The binder covers a surface of the Caldisericum exile molybdopterin synthase sulfur carrier subunit made of a helical stretch, the edge of a strand and nearby loops, where hydrophobic and charged side chains mix. Every structure and binding verdict here is computed, with nothing measured.

Target: MIKVLFFGEVKRILNKDFIEFDFTGSLSALKNELANTFPEVASVLNTCAFAVNKEYKTLNYELKGNEEVAIIPPVGGG

Starting antibody Fv: VH: EVQLQQPGPVLVKPGASVRMSCKASGYTLSSSNMNWVKQSHGKSLEWIGIIIHRFKLIKYNQKFKGKATLTVDTSSSTAYMELNSLTSEDSAVYYCTRQDYPGGTGSSMEYWGQGTSVTVSS VL: DVVLTQTPLSLPVNIGDQASISCKSTKSLPFIAGYYLLDWYLQKPGQSPQLLIYLASKRASGVPDRFSGSGSGTDFTLKISRVEAEDLGVYYCFQSMYSRTFGSGTKLEIK

The two are predicted to dock like this:
């Protein structure tokens, strides 16, 4: 069970603070599942940084379970 | 093969509620989605909402918030939609439909049930 | 909210004719991940809707190549190069970027 926190434009578009579900795989696989499930955020997701338990990780990071993933869009203009 | 089975026509009285089912086979409903679509006689299609059980996520068309309630029973692979406070404007065919994912269709509804006709009569 | 307006509302054709159906959006649809989130559905008489075109221009599985979709921004078009009898029904465009909305519908009929 991982917890995925949404911020900024992703949070606004999805109108949701977070989701929790069972997931196995990399942050890249997680991003792809979210982009395919919510195509309206696919472009924004490509601009986001991913933090696991408050530490930024590359998309190659493998989730270990029971982790908190923050999806952080860039700040600034549009 | 994905199949979505919906019950036949129902007749209901104004002010009542109705809950209609959509039994899914050929995929795992607990890890996928179900959309609902309304078609009033002689009118266009209207998207009602989507439930994605895996994410505990329900999104509604604003027009149907408070009117429709979407749920899923994973043990029976059945999605449900309940409509409350029925009026003649709720008389329509209601489709359940599933987005095909993965495969690039995204939010496209590739699999459709046959529809349940709801008639609200006084 | 986004409104999709289709023209014409009714399109009478002869078998073998080319048909063209317009879908106009009140809000420009953005180019998302290389595509537009705009679909076309056909509802044949007495049947459920069926997906024809997705991502503005991609044919769904089993859809003949006489069907093609194009467009960008606010203006999208479905074309049928040679209408056949099984193409009769109502065509709907559908957008999924701003909530999810269907177009007004275009009835394709012979004669």
């Amino acid at each position: 069970m991982i917890k995925v926190l949404f911020f900024g434009e992703v949070k606004r578009i999805l109108n949701k603070d977070f989701i929790e579900f069972d997931f196995t795989g990399s942050l890249s696989a997680l991003k792809n599942e979210l982009a395919n499930t919510f195509p309206e955020v696919a472009s924004v997701l490509n601009t986001c940084a991913f933090a696991v338990n408050k530490e930024y990780k590359t998309l190659n990071y493998e989730l270990k379970g029971n982790e908190e993933v923050a999806i952080i869009p860039p700040v600034g203009g549009g | 093969e994905v199949q979505l089975q919906q019950p036949g026509p129902v007749l209901v009285k104004p002010g009542a509620s109705v809950r209609m089912s959509c039994k899914a086979s050929g995929y795992t409903l607990s890890s996928s989605n179900m959309n609902w679509v309304k078609q009033s006689h002689g009118k266009s299609l209207e998207w009602i909402g989507i439930i994605i059980h895996r994410f505990k996520l329900i999104k509604y068309n604003q027009k149907f918030k408070g009117k429709a309630t979407l749920t899923v029973d994973t043990s029976s692979s059945t999605a449900y939609m309940e409509l409350n406070s029925l009026t003649s404007e709720d008389s329509a065919v209601y489709y359940c439909t599933r987005q095909d994912y993965p495969g690039g269709t995204g939010s496209s509804m590739e699999y459709w049930g046959q529809g349940t006709s709801v008639t609200v009569s006084s | 909210d986004v409104v999709l307006t289709q023209t014409p509302l009714s399109l009478p054709v002869n078998i073998g004719d080319q048909a063209s159906i317009s879908c106009k959006s009140t809000k420009s649809l953005p180019f998302i991940a290389g595509y537009y989130l705009l679909d076309w559905y056909l509802q044949k008489p007495g049947q459920s809707p069926q997906l024809l075109i997705y991502l503005a221009s991609k044919r769904a599985s089993g859809v003949p190549d006489r069907f093609s979709g194009s467009g960008s921004g606010t203006d999208f078009t479905l074309k049928i190069s040679r209408v056949e009898a099984e193409d009769l029904g109502v065509y709907y465009c559908f957008q999924s970027m701003y909530s999810r909305t269907f177009g007004s519908g275009t009835k394709l009929e012979i004669k």

H: and L: mark the binder's heavy and light chains, and unprefixed residues belong to the target. Numbering runs sequentially along each chain rather than following an antibody scheme. Each variant is built on and compared with the template, the best design so far.

## Variant 1

With H:L57M + H:G103T, predicted binding improves. In CDR-H2, the leucine lies against K16 and F38, while methionine keeps F38 and reaches I19. Its flexible, unbranched chain may fit this hydrophobic patch better. H:I52 also picks up T37, and H:F55 picks up L34. H:103 has no stable contact either way, though its contribution can't be excluded. Both changes enter the template.

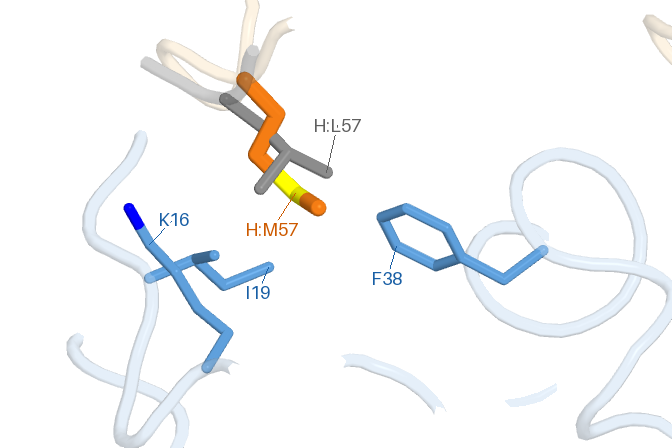
H:L57M beside K16, I19 and F38, with the old side chain gray, the new one orange and target residues blue. Dashes in these pictures mark polar contacts in a single prediction; the discussion ignores those that don't recur across predictions.

## Variant 2

For H:R54G + L:I32P, the computed call is strongly unfavorable, and no reliable pose emerges. H:R54 normally rests on F21, hydrogen-bonds to the D22 backbone and forms a salt bridge with E33. Glycine has no side chain for these jobs. Proline replaces a CDR-L1 contact with A42 and could also distort that loop.

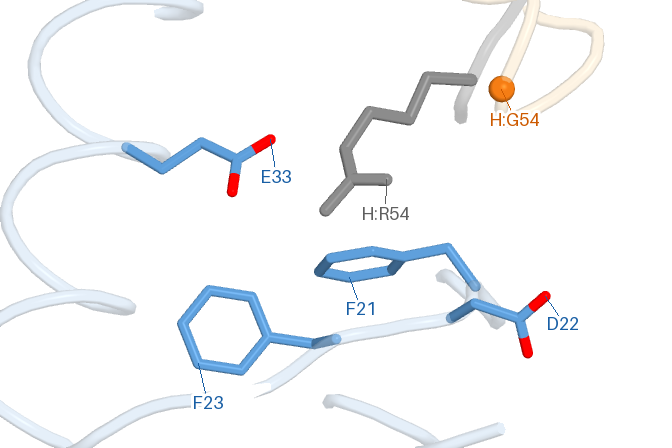
H:R54G overlaid on the template pose near F21, D22 and E33.

## Variant 3

The binder bearing H:R54H + H:F55G + L:S96R is predicted to engage far less tightly, with its placement uncertain. Histidine is shorter than arginine and mostly neutral, so it probably serves E33 poorly. Glycine removes the ring that touches I19, F21, E33, L34, T37 and F38. L:S96 has no regular contact to lose.

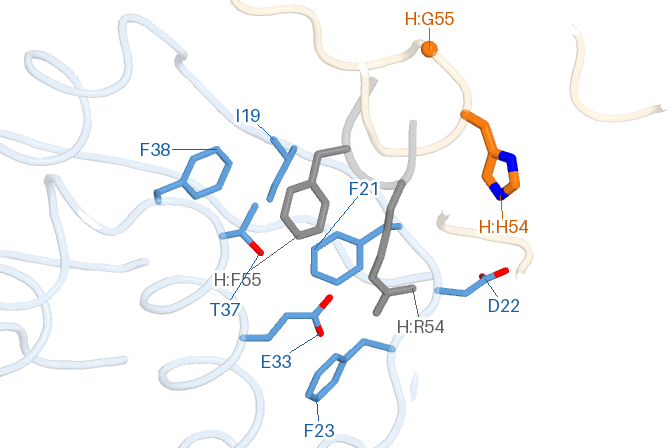
H:R54H and H:F55G overlaid on the template pose near F21, E33 and F38.

## Variant 4

With H:M57L + L:R100Y, the modelled complex is much looser and has no dependable pose. Losing methionine's fit against I19 and F38 may contribute, but the starting design docks with leucine there. That casts suspicion on L:R100Y in CDR-L3, although the arginine has no lasting target contact to explain the drop.

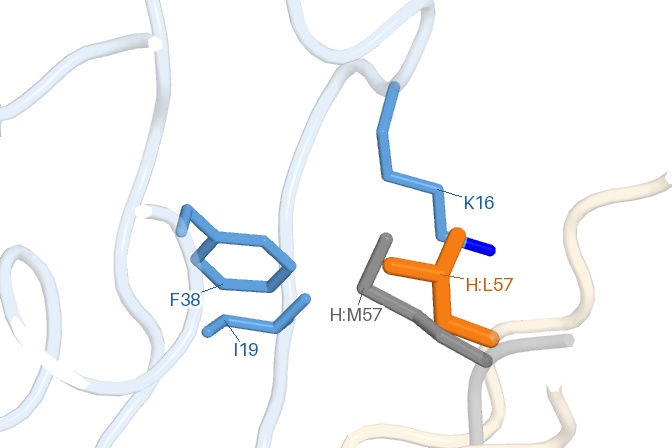
H:M57L beside K16, I19 and F38.

## Variant 5

H:I52L + H:T105I probably makes a much worse binder, and the prediction cannot place it with confidence. H:I52 sits against T37, and leucine's different branching may spoil that fit. H:T105 only grazes N36 and T37, polar neighbors that may not welcome isoleucine.

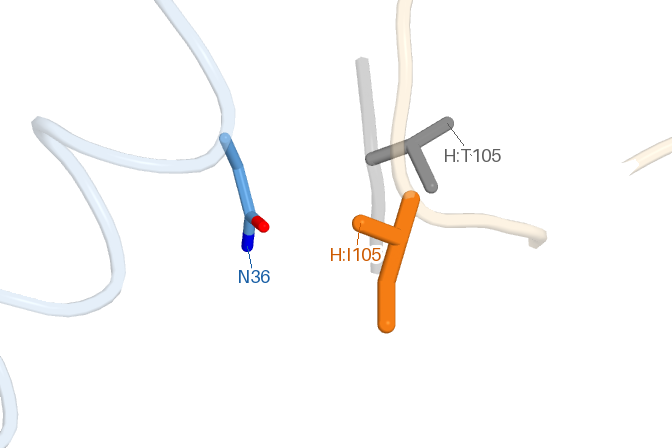
H:T105I overlaid on the template pose near N36.

## Variant 6

In the presence of H:F55Y + L:P30L + L:I32R, modelled binding is enhanced. Tyrosine keeps the ring against I19, F21, L34, T37 and F38 and adds a hydrogen bond to E33, plausibly suiting a hydrophobic patch with an acidic rim.

L:R32 gives up A42 and just brushes N36, while L:30 stays out of steady contact. Elsewhere, H:Y101 gains packing and a hydrogen bond with E33, L:F31 gains A35, and L:M97 loses E40. All three changes carry forward, with the credit unresolved.

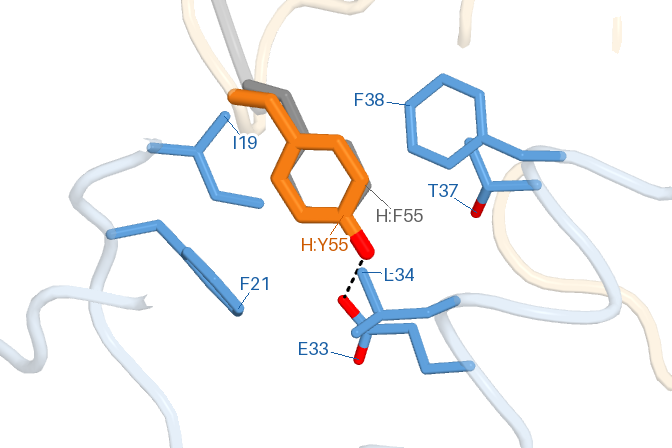
H:F55Y among I19, F21, E33, L34, T37 and F38.

## Variant 7

H:I52L + L:L37F comes out strongly unfavorable in the prediction. H:52 keeps F38 but loses T37. The larger L:F37 holds P39 and adds A42, yet L:F31 loses P39 and H:Y55 loses L34, suggesting that the extra bulk displaces neighbors. H:I52L now features in two large drops, though never alone.

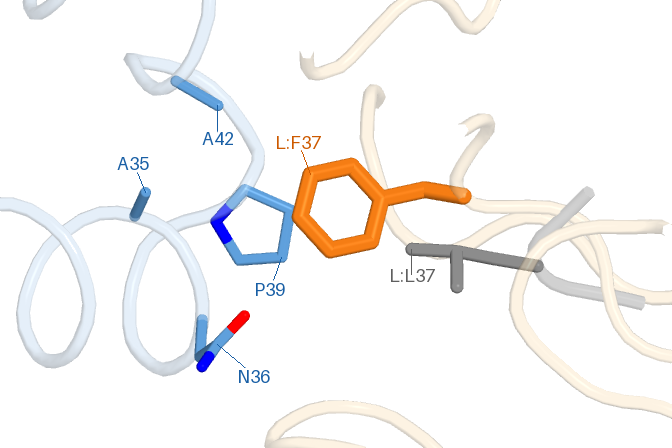
L:L37F near A35, N36, P39 and A42.

## Variant 8

The binder with H:Y101F + L:Y35E is expected to engage more tightly. In CDR-H3, phenylalanine still packs against E33 and T37 but gives up tyrosine's hydrogen bonds to both. That hydroxyl seems dispensable, perhaps because H:R54 and H:Y55 already satisfy E33. L:35 makes no consistent contact before or after, so the contacts don't explain the gain. Both changes join the template.

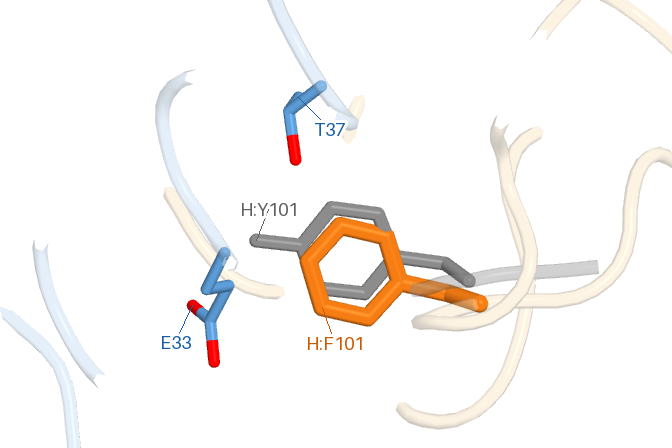
H:Y101F beside E33 and T37.

## Variant 9

With H:R54K + L:L37D, the complex is predicted to be far looser. Lysine preserves the F21 contact and E33 salt bridge but loses the D22 backbone bond and packing on E33. Arginine's broad guanidinium can serve more partners at once. Aspartate, a poor match for a nonpolar proline ring, hardly reaches P39. L:R32 gains a hydrogen bond to N32, but H:Y55 loses L34 and H:K59 loses F38.

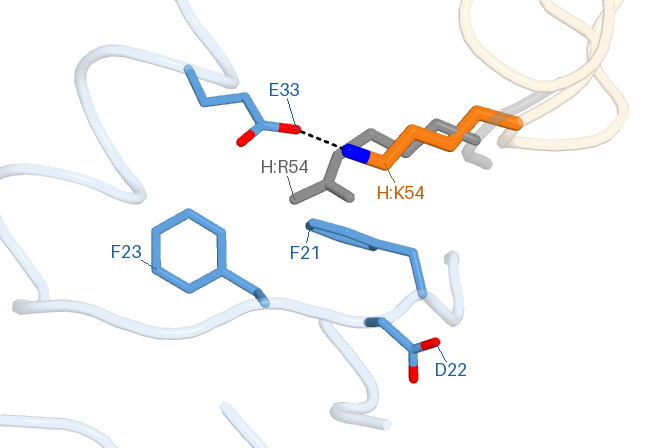
H:R54K near F21, D22, F23 and E33.

## Variant 10

H:Y55F + H:G104N likely gives a worse binder, going by the model. The ring keeps its packing and H:M57 gains I19, but the E33 hydrogen bond disappears. This supports a role for the hydroxyl, although H:G104N also removes a glancing N36 contact and may restrict the loop.

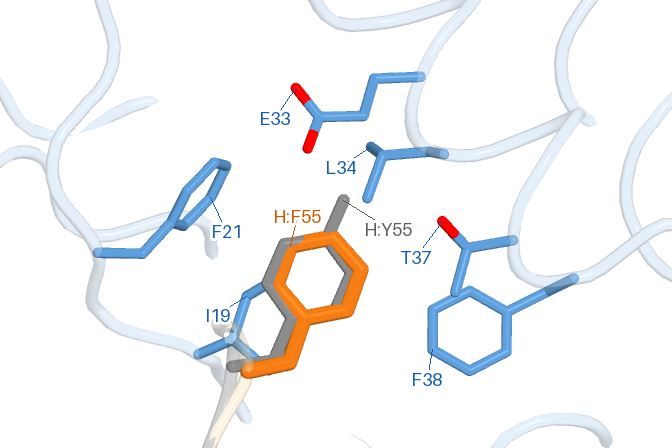
H:Y55F among I19, F21, E33, L34, T37 and F38.

## Variant 11

With H:Y55H + H:G104N + H:E110D, predicted binding falls sharply. Histidine hydrogen-bonds to E33 and T37 but no longer reaches I19, L34 or F38. H:I52 also loses F38, and H:K59 trades its E40 salt bridge for a bond to the T37 backbone. Neither H:N104 nor H:D110 holds a contact. The new polar bonds, including L:R32 to N32, apparently cannot replace what is lost.

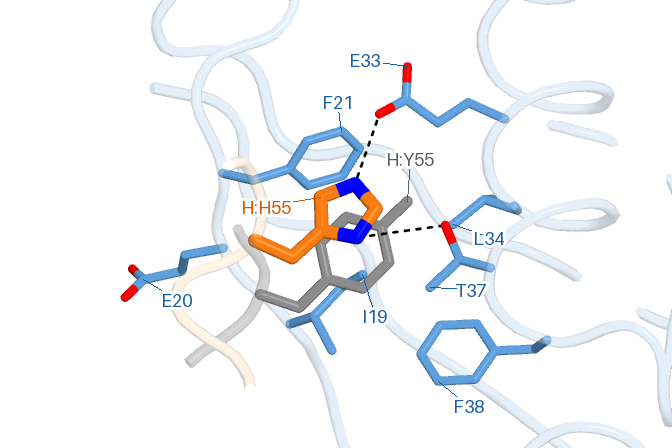
H:Y55H near I19, F21, E33, T37 and F38.

## Variant 12

For L:F31Y + L:R32S + L:L37P, the computed verdict is very unfavorable, without a trustworthy pose. L:F31 normally covers A35, P39 and A42, a nonpolar spot with little to offer a hydroxyl. Proline may disrupt both the backbone and L:L37's contact with P39. L:R32 has only a marginal N36 contact to lose.

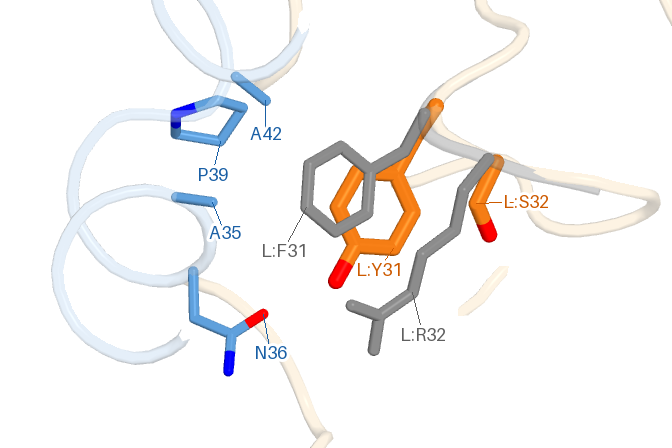
L:F31Y and L:R32S overlaid on the template pose near A35, N36, P39 and A42.

## Variant 13

The binder carrying H:R54I + H:Y55L + H:G104F is modelled as engaging far more weakly, with no settled orientation. Neither aliphatic side chain can hydrogen-bond to E33, and phenylalanine adds bulk where glycine skims N36. Hydrophobicity alone seems insufficient here.

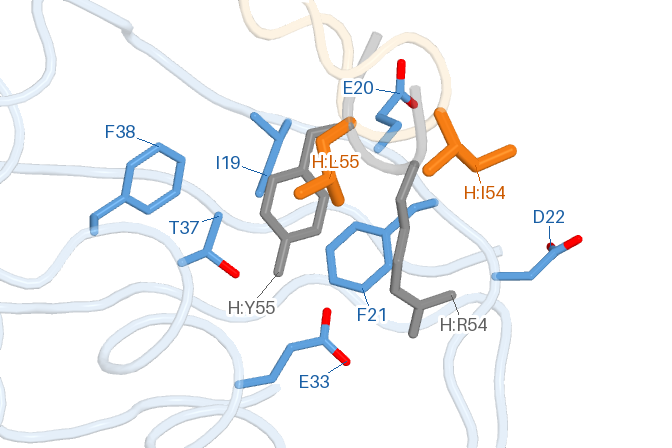
H:R54I and H:Y55L overlaid on the template pose near F21, D22, E33 and F38.

## Variant 14

With H:Y55L + H:S108G, the predicted complex is much looser and its geometry unresolved. H:R54 is intact this time, and H:S108 has no stable target contact. Losing tyrosine's ring and hydroxyl is the likelier cause, though glycine could loosen CDR-H3.

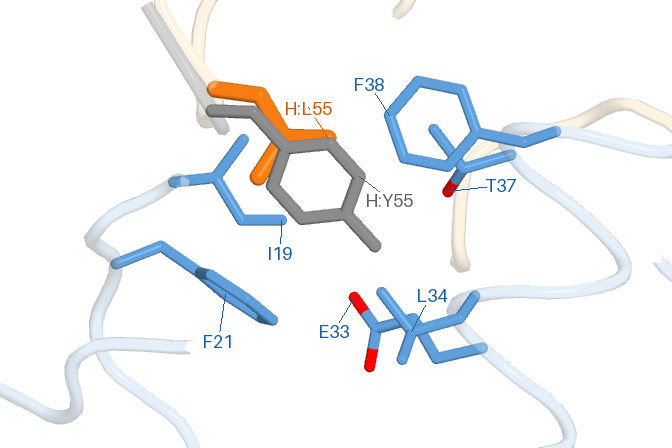
H:Y55L among I19, F21, E33, L34, T37 and F38.

## Variant 15

H:R54Y + H:K59W is predicted to make a far poorer binder, with no convincing pose. H:K59 normally lies against F38 and pairs with E40. The two aromatics remove the charges facing E33 and E40, and may be too bulky as well.

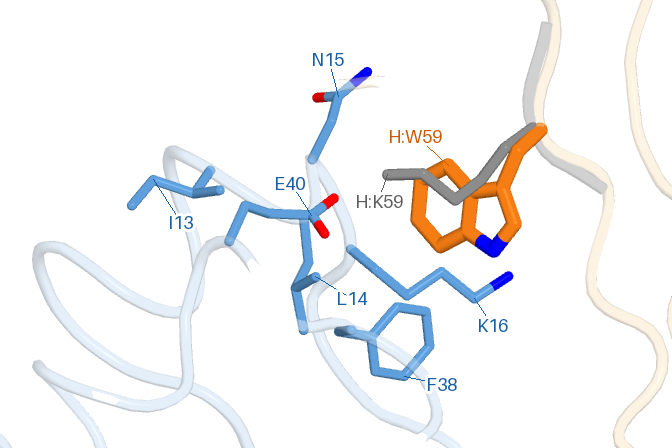
H:K59W overlaid on the template pose near L14, K16, F38 and E40.

## Variant 16

Given H:K59D + H:F101V, computed binding is greatly diminished and the docking is uncertain. Aspartate puts a negative charge near E40, likely turning attraction into repulsion. Valine offers less surface to E33 and T37 than the ring does.

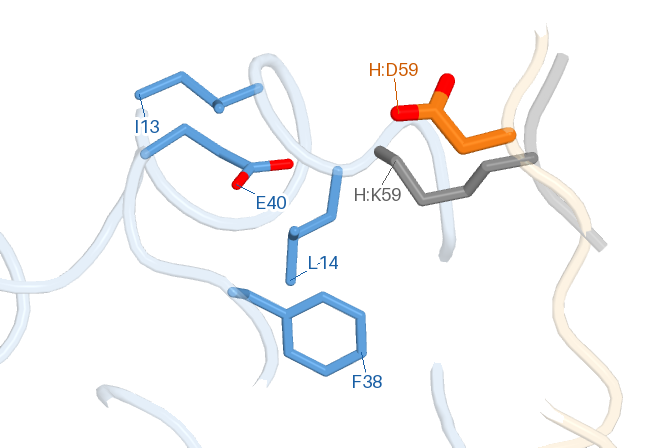
H:K59D near I13, L14, F38 and E40.

## Variant 17

For H:Y55L + H:K59R, the predicted effect is strongly unfavorable. Arginine keeps both the F38 contact and the E40 salt bridge. Leucine retains I19, F21, T37 and F38 but loses L34 and the E33 hydrogen bond. That points to H:Y55L, consistent with its earlier appearances.

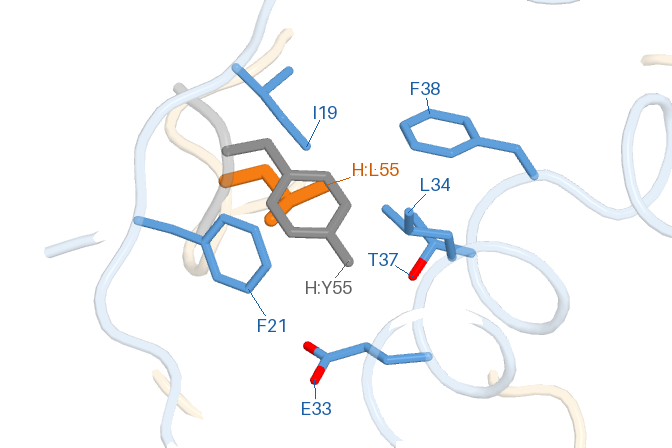
H:Y55L among I19, F21, E33, L34, T37 and F38.

## Variant 18

The binder bearing H:I52N + H:Y55Q + L:M97R is expected to hold far less tightly, and no clear pose forms. Polar amides replace the side chains covering T37 and F38, while a charge replaces the methionine beside P39. Each probably suits its largely nonpolar surroundings poorly.

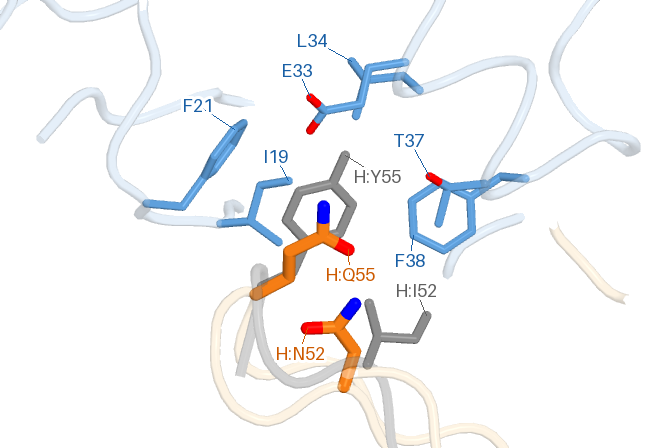
H:I52N and H:Y55Q overlaid on the template pose near I19, F21, E33, T37 and F38.

## What the target wants

The best design is variant 8, carrying H:F55Y + H:L57M + H:Y101F + H:G103T + L:P30L + L:I32R + L:Y35E. It is predicted to bind far better than the start, with a confidently modelled interface.

Final sequence: VH: EVQLQQPGPVLVKPGASVRMSCKASGYTLSSSNMNWVKQSHGKSLEWIGIIIHRYKMIKYNQKFKGKATLTVDTSSSTAYMELNSLTSEDSAVYYCTRQDFPTGTGSSMEYWGQGTSVTVSS VL: DVVLTQTPLSLPVNIGDQASISCKSTKSLLFRAGEYLLDWYLQKPGQSPQLLIYLASKRASGVPDRFSGSGSGTDFTLKISRVEAEDLGVYYCFQSMYSRTFGSGTKLEIK

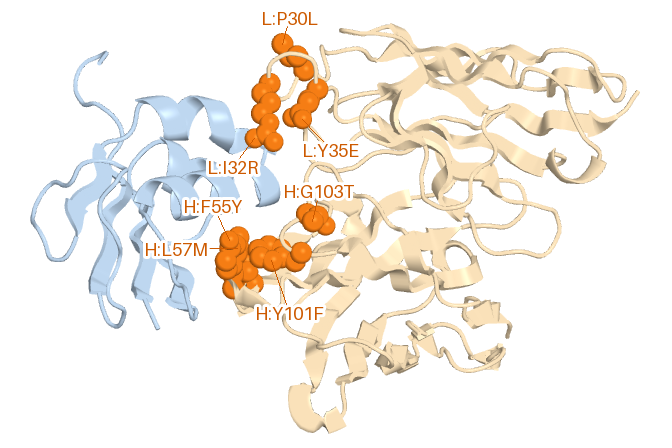
The final complex, with the target pale blue, the binder pale orange and side chains that differ from the start as orange spheres.

The predictions favor an interface carried by CDR-H2. H:55 prefers tyrosine, spanning the patch of I19, F21, L34, T37 and F38 while bonding to E33. Arginine at H:54 ties together F21, the D22 backbone and E33, and a positive charge at H:59 meets E40. Isoleucine at H:52 and methionine at H:57 complete the cover over F38.

Around that core, the models favor nonpolar packing: H:F101 against E33 and T37, and L:F31, L:L37 and L:M97 around P39. They disfavor smaller or nonaromatic residues at H:55, replacing H:R54, acid near E40, and charge or extra bulk beside P39. Since every variant combines changes, these preferences are inferred, and they are best supported at the repeatedly sampled H:54 and H:55.